# Reading a polar protein surface with an antibody: a clostridial flagellar protein

A surface rich in charges and amides is awkward to bind, because water already satisfies its polar groups and a partner must compensate for any water it displaces. The target here, a flagellar protein from an unclassified Clostridium, posed that problem along a stretch of helix and loop where acids, lysines and amides mingled with a few hydrophobic side chains.

Target sequence: MNFKKCLRCGCFFSSIDDICPNCAPKDNFEMSKLKNFLTNQVEDASVADISKGTGIDESNINRFMNNKDFIKAVKKEKNNIDINL

The binder was an antibody Fv with a heavy and a light chain.

Starting sequences: VH: EVQLQESGPSLVKPSQTLSLTCSVTGDSVTSSWWSWIRKFPGNKLEYMGYINREGDTYYHPSLKSRISITRDTSKNQYYLQLNSVTTEDTATYYCARSSSDYWGQGTSVTVSS VL: DIVLTQSPATLSVTPGDSVSLSCRASQSINTHLHWYQQKSHESPRLLIKYASILESGIPSRFSGSGSGTDFTLSINSVETEDFGMYFCQQSYNDPRTFGGGTKLEIK

In silico complex, binder last:
Amino acid sequence: MNFKKCLRCGCFFSSIDDICPNCAPKDNFEMSKLKNFLTNQVEDASVADISKGTGIDESNINRFMNNKDFIKAVKKEKNNIDINL
Amino acid sequence: EVQLQESGPSLVKPSQTLSLTCSVTGDSVTSSWWSWIRKFPGNKLEYMGYINREGDTYYHPSLKSRISITRDTSKNQYYLQLNSVTTEDTATYYCARSSSDYWGQGTSVTVSS
Amino acid sequence: DIVLTQSPATLSVTPGDSVSLSCRASQSINTHLHWYQQKSHESPRLLIKYASILESGIPSRFSGSGSGTDFTLSINSVETEDFGMYFCQQSYNDPRTFGGGTKLEIK
């Protein structure tokens, strides 16, 4: 039985996933919103600006940017993604 | 605090090459994207191109055959080279951090015989 | 190229008036629209990024709104230091492009 702390809310839950079932829909919505923001820009944007422009917390933006599946999805739509952290 | 300063000639003859230097302090030329922008007489602004953190460049299509943007990491400078200039290249030239939060003072360049 | 059309070309006001400047894009640019001020003999100054985010150090009388194709820069209670040129600029697609500018001048 694997108990994990949710990377989004900090609650403990039983799963192999890093995000609990209560947070997963919000995570998915925010990842979609961030993908749309990133694929429709040609400007060097800071994480703070992305956070203000999307409404996504900086900690979650950083977590999404370290997710290889997310980055692969963004790159399918745009070849060059660069963010100033 | 980031500061940028353009340097180069104020007068260039037609068919010659315009070469400008942007000196950067307070940031590294490899840590951000860096741009060249020019303002023509009559207040028209043109985004000429940029160099990103990895050293890759983008150039405005109308300039692609004549423009080069390069950098020197040891001097913390980046450069504009515009070949085969005409009087239509007369403008004030600005260097800027690509997020446009920091601009140089601008340098006025006249192309004339 | 994405064309940005600014209107009006010139806006004459008295200090204390509130004004709105328009920028219209030839296609949707989401919120990837930025506003700059340029006073005589100075470099452009970033005011608003991504349609509505106020740049640090810019007075709160400046605000931006809009998305898609229609964007507005608002100045609440114009001060004498605000007169000059205002430009919009899009970063949605290369080539990045600027609008033609609006001149804000004293009446």

Numbering runs sequentially along each chain and follows no antibody scheme. Antibody residues are marked heavy or light, and all others belong to the target. Every structure and binding outcome below was computed, and none was measured. Each variant was built on the best design so far, called the template, and compared with it.

## 1. Light N30L

Once light N30L was introduced, the predicted interaction with the target persisted essentially unaltered. The asparagine, in CDR-L1, had only grazed target N36, and leucine did the same. Heavy R53 gained a hydrogen bond to the backbone of target I83, without evident benefit. Position 30 seemed too peripheral for its polarity to matter, and the template was kept.

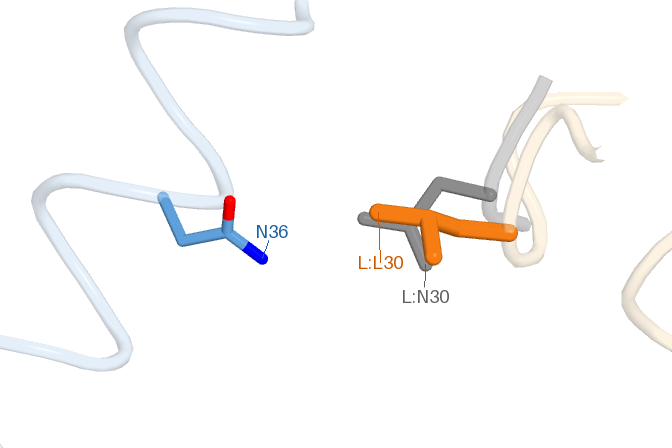
Light N30L beside target N36, with the old side chain in gray, the new one in orange and target residues in blue. Here and below, any dashes link polar atoms that lie close in one sampled model; the discussion ignores those that don't recur across predictions.

## 2. Light R96A

The light R96A variant was predicted to bind more strongly. The arginine in CDR-L3 had looked valuable: it formed a salt bridge with target E43, hydrogen-bonded to the backbone of V42 and packed against both. Alanine merely brushed V42.

Elsewhere, heavy W33 settled against target E43, heavy N52 met D82 and heavy S98 bonded to the backbone of D44, although light H32 lost its bond to the F37 backbone. A plausible reading is that the long arginine, costly to desolvate, had also kept the target loop from seating against the heavy chain. This variant became the template.

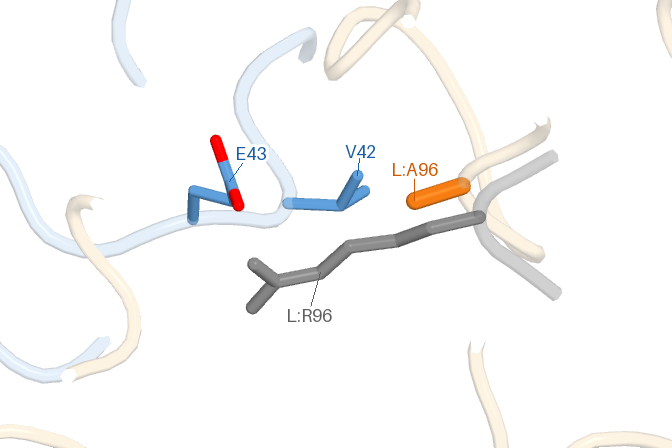
Light R96A with target V42 and E43.

## 3. Light H32F + N93K

Swapped into the template, light H32F + N93K severely impaired predicted binding. Histidine 32 of CDR-L1 had packed against target F37 and Q41 and hydrogen-bonded to Q41 and the N40 backbone, while asparagine 93 of CDR-L3 had lain at the edge of V42. Phenylalanine cannot make those bonds, and lysine adds length and charge. No reliable complex emerged, however, so neither mutation could be singled out. Both were discarded.

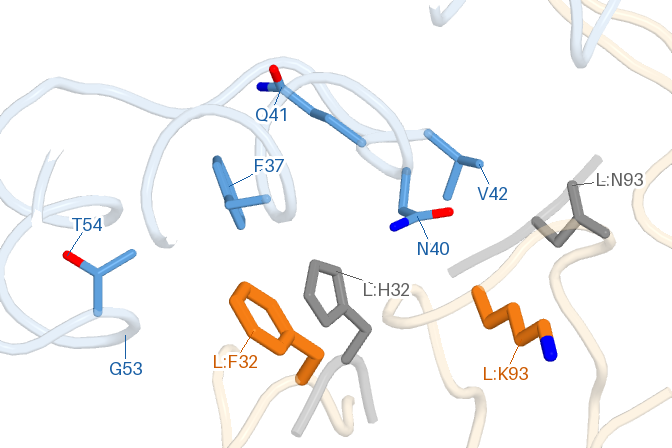
Light H32F + N93K with target F37, N40, Q41, V42, G53 and T54.

## 4. Heavy N52L + heavy S100A + light D94H

With heavy N52L + heavy S100A + light D94H, modelled binding went down sharply. In the template, heavy N52 of CDR-H2 had rested against target D82, heavy S100 of CDR-H3 had hydrogen-bonded to E43, and light D94 of CDR-L3 had packed against V42. Removing polar partners from two acids may have been costly, but the variant could not be placed with confidence and its contacts offered no explanation. The template stood.

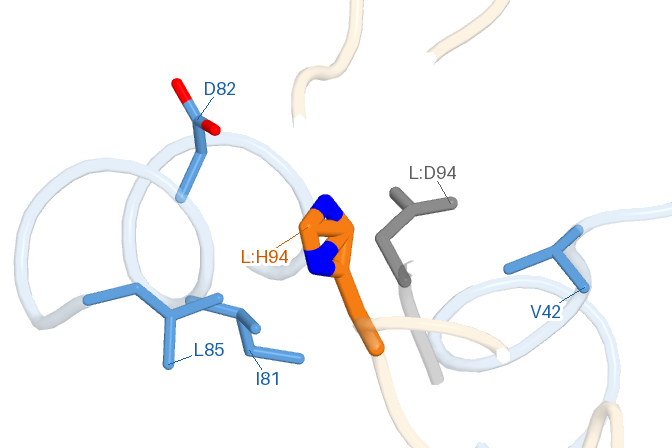
Light D94H with target V42, I81, D82 and L85.

## 5. Light T31S + H32F + D94R

Once light T31S + H32F + D94R was introduced, the predicted interaction strengthened, and the pose shifted. Threonine 31 of CDR-L1 had made no steady contact, whereas serine lay against target G53 and formed a backbone-to-backbone hydrogen bond with it. Phenylalanine 32 gave up the histidine's polar bonds and packed against target F37, G53 and T54. Arginine 94 kept the aspartate's contact with V42, extended it to N40 and bonded to the Q41 backbone.

In the new pose, heavy Y47 and heavy Y50 bonded to the backbones of target V42 and Q41, respectively. Heavy W33 gained packing against Q41 but lost D82 and its hydrogen bond to D44. Since H32F had also featured in variant 3, its value probably depended on its companions. All three mutations were carried forward, with the credit undivided.

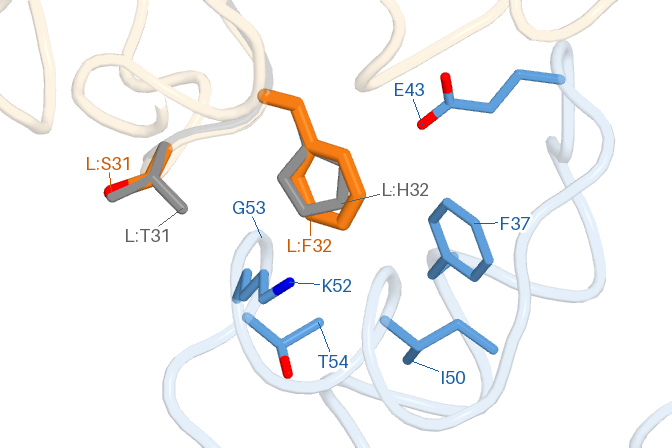
Light H32F + T31S near target F37, I50, G53 and T54, with the old binder laid onto the new pose.

## 6. Light N30H + Y50R

The light N30H + Y50R variant was predicted to bind less strongly. At position 30, histidine only skirted target K33 and G53, as asparagine had. In CDR-L2, tyrosine 50 had hydrogen-bonded to target E43 and packed across D49, K52 and G53. Arginine formed salt bridges with E43 and D49 but no longer covered K52 or G53. The larger contact change was thus at position 50, where charge pairing may not have repaid desolvation and lost packing. The pair was dropped.

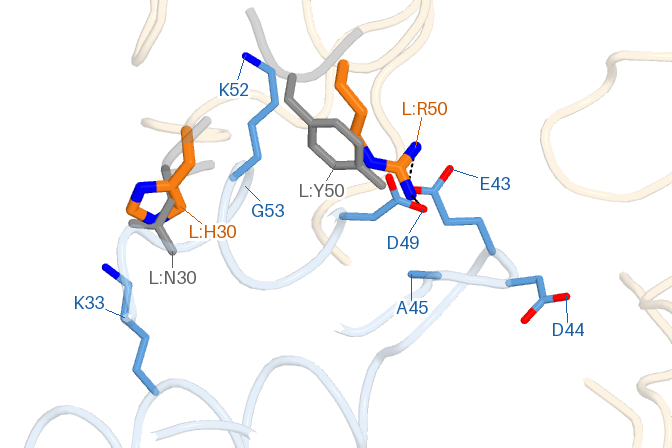
Light Y50R + N30H with target K33, E43, D49, K52 and G53.

## 7. Light Y50L + I53W

Swapped into the template, light Y50L + I53W boosted predicted binding. Leucine 50 relinquished the tyrosine's bond to target E43 and its contact with G53, but still packed against D49 and K52. Nearby in CDR-L2, isoleucine 53 had rested on K52 alone, and tryptophan reached A48 as well. Light K49 gained a salt bridge with target D49, and light S52 a hydrogen bond to K52.

Even a charged helix offers nonpolar surface, here an alanine methyl and a lysine's methylene chain, and the new pair may have covered it while leaving the charged tips to polar partners. The two mutations entered the template together.

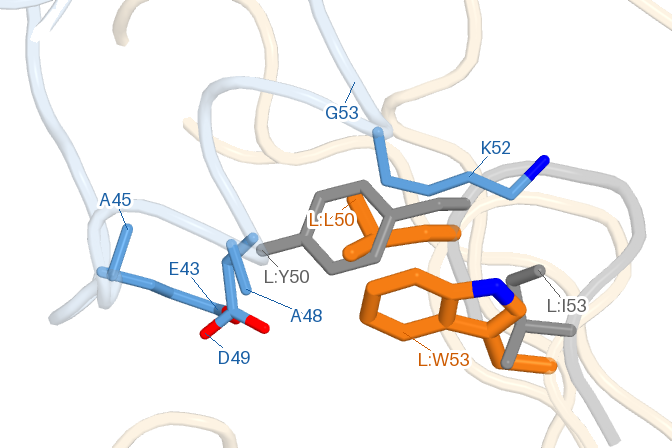
Light Y50L + I53W with target A48, D49, K52 and G53.

## 8. Light F32N

With light F32N, computed binding went down. Asparagine touched target G53 and bonded to its backbone, but lost the ring's packing against F37 and T54. Neighbouring light S31 also lost its hold on G53. This single mutation suggested that, in the shifted pose, broad nonpolar contact at position 32 was worth more than a new hydrogen bond. Phenylalanine was retained.

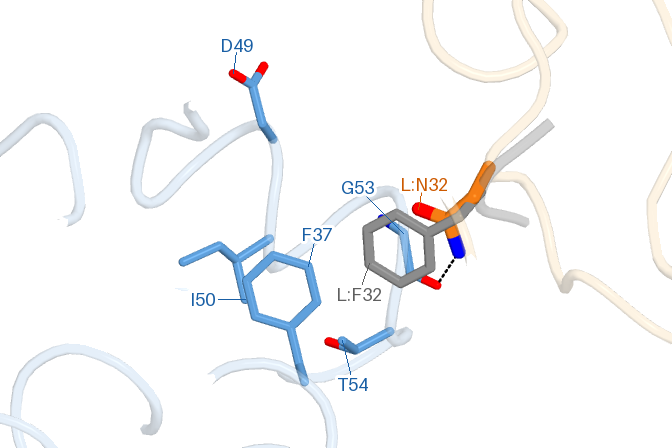
Light F32N with target F37, G53 and T54.

## 9. Light S52Y + N93K + R94L

Once light S52Y + N93K + R94L was introduced, the predicted interaction weakened greatly. Tyrosine 52 lost the serine's bond to target K52 and found no lasting contact, while light W53 slipped off A48. Lysine 93 packed against N40 much as asparagine had. Leucine 94 still met N40 and V42 but could not replace the arginine's bond to the Q41 backbone.

Scattered gains, including heavy S98 against target E43 and light S91 against V42, did not compensate. The lost hydrogen bonds were plausible causes, and N93K had now appeared in two large declines, but no mutation was isolated. None was kept.

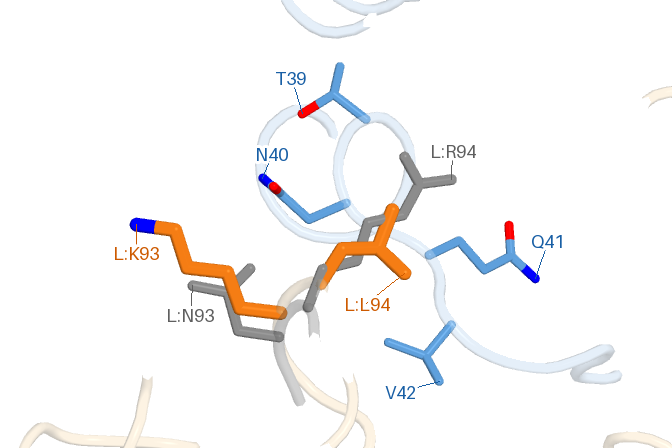
Light R94L + N93K with target T39, N40, Q41 and V42.

## 10. Heavy S99H + light N93H

The heavy S99H + light N93H variant was expected to bind about as strongly as the template. Heavy serine 99 of CDR-H3 had hardly reached target E43 and D44, whereas histidine bonded to E43 and the D44 backbone. Light histidine 93 traded the asparagine's packing against N40 for glancing contacts with N36, N40 and V42. Light L50 and light Y92 also gained hydrogen bonds. Gains and losses may have cancelled, or the new bonds may simply have replaced bonds to water. The template was unchanged.

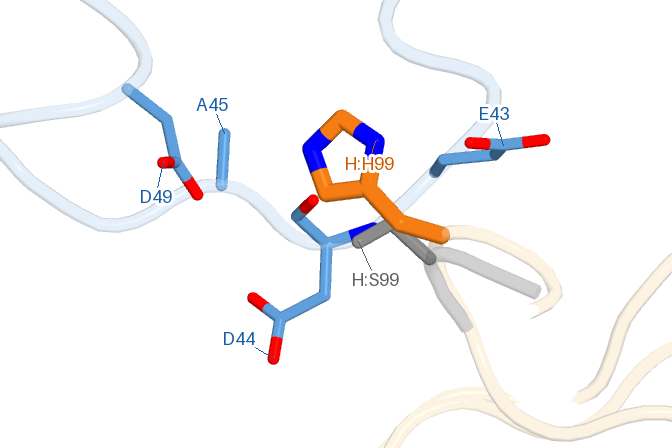
Heavy S99H with target E43 and D44.

## 11. Light W53A + A96R

Swapped into the template, light W53A + A96R drastically impaired modelled binding, leaving no dependable pose. The first mutation removed the ring that had covered target A48 and K52. The second restored a long cation where alanine now packed against V42. Crowding at position 96 would agree with variant 2, although the missing tryptophan could also have been responsible. Both were rejected.

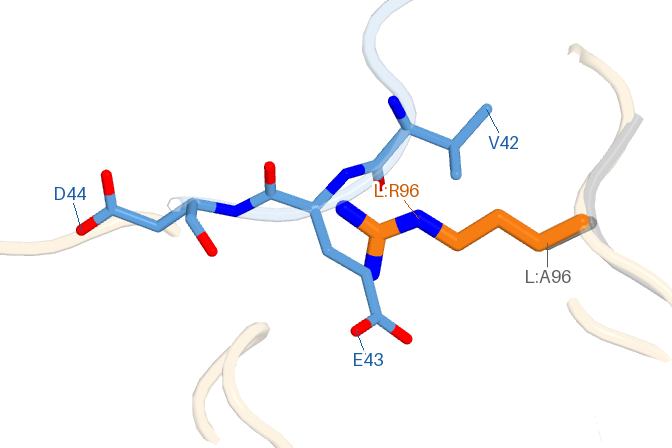
Light A96R with target V42, E43 and D44, the variant laid onto the earlier design's pose.

## 12. Heavy Y50R

With heavy Y50R, predicted binding went down. This CDR-H2 tyrosine had packed against target V42 and bonded to the Q41 backbone. Arginine did neither, and brought its positive charge close to target K78. Heavy W33 recovered contact with D82, but heavy S98 lost its bond to the D44 backbone. Lost packing and charge repulsion were both credible causes, and tyrosine stayed.

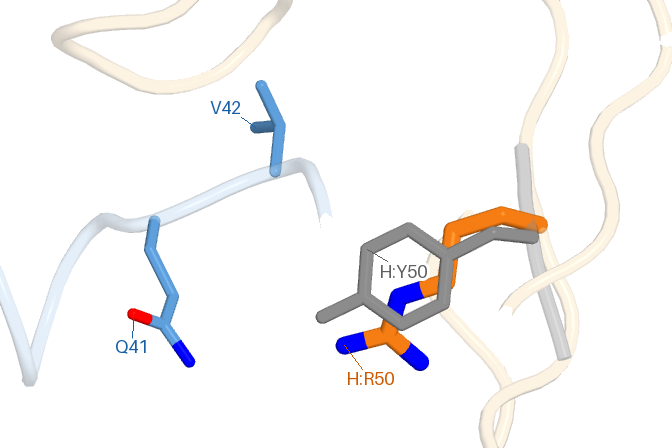
Heavy Y50R with target Q41 and V42.

## 13. Light Y92T

Once light Y92T was introduced, the computed interaction remained much as before. The CDR-L3 tyrosine had been at the fringe of target N36 and N40, and threonine just reached N40. Light L50 gained a backbone hydrogen bond to target K52. The large ring apparently contributed little in this pose, and the template was kept.

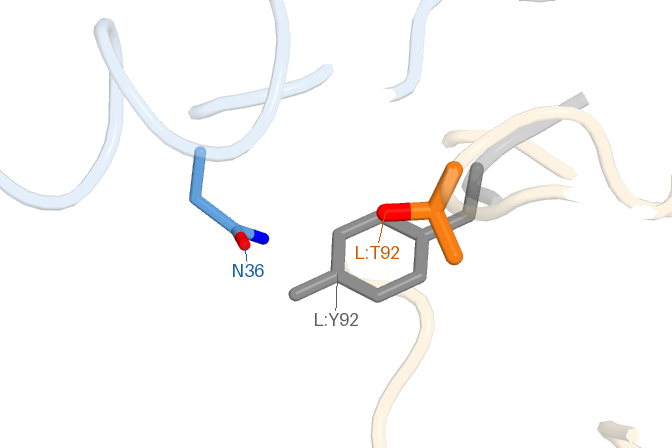
Light Y92T beside target N36.

## 14. Heavy Y50F + R53K

The heavy Y50F + R53K variant was predicted to bind about as strongly. Phenylalanine preserved the packing against target V42 while losing the hydroxyl's bond to the Q41 backbone. Lysine 53, also in CDR-H2, maintained the arginine's salt bridge with D44, and light L50 and light Y92 picked up hydrogen bonds. Taken with variant 12, this suggested that the ring at heavy position 50 mattered more than its hydroxyl. Neither mutation was adopted.

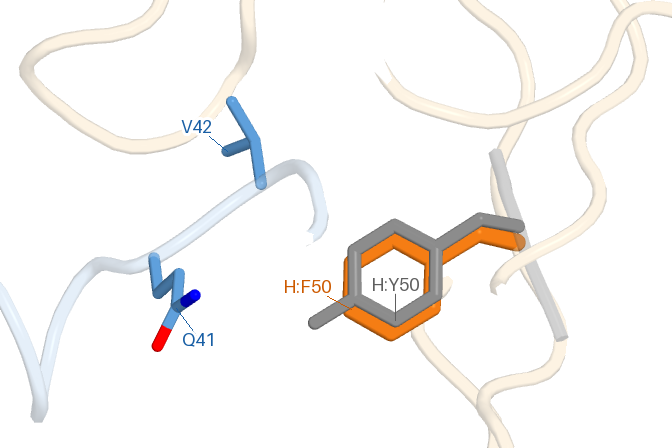
Heavy Y50F with target Q41 and V42.

## 15. Heavy S100N + light K49R + light L50Q

Swapped into the template, heavy S100N + light K49R + light L50Q impaired predicted binding. Heavy asparagine 100 bonded to target E43, which serine had scarcely touched. Light arginine 49, in the framework, kept the lysine's salt bridge with D49 and added packing, while light glutamine 50 met D49 and K52 as leucine had.

These contacts alone did not explain the decline. Light S31 did lose its packing and backbone bond with target G53, although light N30 bonded there instead. That rearrangement, or the cost of burying an amide in place of leucine, may have contributed. The mutations were not retained.

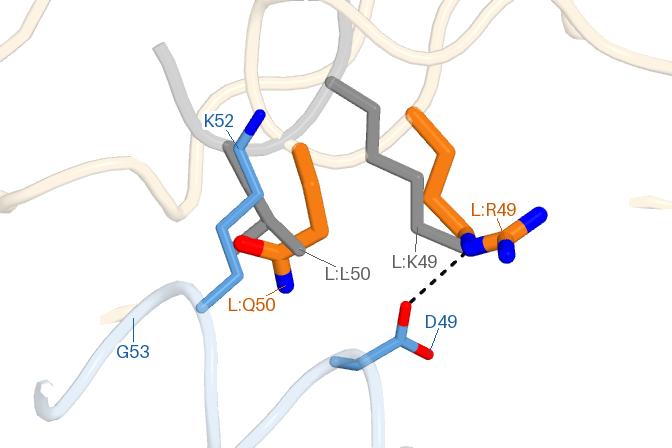
Light L50Q + K49R with target D49, K52 and G53.

## The resulting design

The best design was variant 7, which carried light T31S + H32F + Y50L + I53W + D94R + R96A and an unchanged heavy chain. It was predicted to bind far better than the start, with moderate confidence in the modelled interface.

Final sequences: VH: EVQLQESGPSLVKPSQTLSLTCSVTGDSVTSSWWSWIRKFPGNKLEYMGYINREGDTYYHPSLKSRISITRDTSKNQYYLQLNSVTTEDTATYYCARSSSDYWGQGTSVTVSS VL: DIVLTQSPATLSVTPGDSVSLSCRASQSINSFLHWYQQKSHESPRLLIKLASWLESGIPSRFSGSGSGTDFTLSINSVETEDFGMYFCQQSYNRPATFGGGTKLEIK

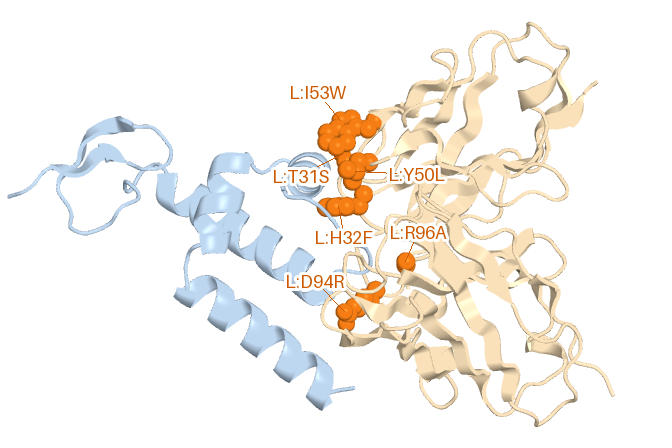
The whole final complex, with the target in pale blue, the binder in pale orange and side chains that differ from the start as orange spheres.

## What this target asks of a binder

On the helical surface, the predictions favored an aromatic ring at light 32 against target F37, G53 and T54, with light S31 lying close to G53. They favored leucine at light 50 paired with tryptophan at light 53 over target A48, D49 and K52, flanked by light K49 and light S52 as polar partners.

Around the loop from target Q41 to D44, the predictions favored a small side chain at light 96, an aromatic ring at heavy 50 against V42, and light R94 reaching the Q41 backbone, though the last was never tested alone. Heavy W33, Y47 and S98 completed this contact, and either arginine or lysine at heavy 53 paired with target D44. Light 30 and 92 appeared tolerant.

The changes to avoid, by these predictions, were arginine at light 96 or heavy 50 and asparagine at light 32. Lysine at light 93 and arginine or glutamine at light 50 were suspect, but only from combined mutations. Overall, the models favored close packing supported by backbone hydrogen bonds, and additional salt bridges to the target's acids were no assurance of stronger predicted binding.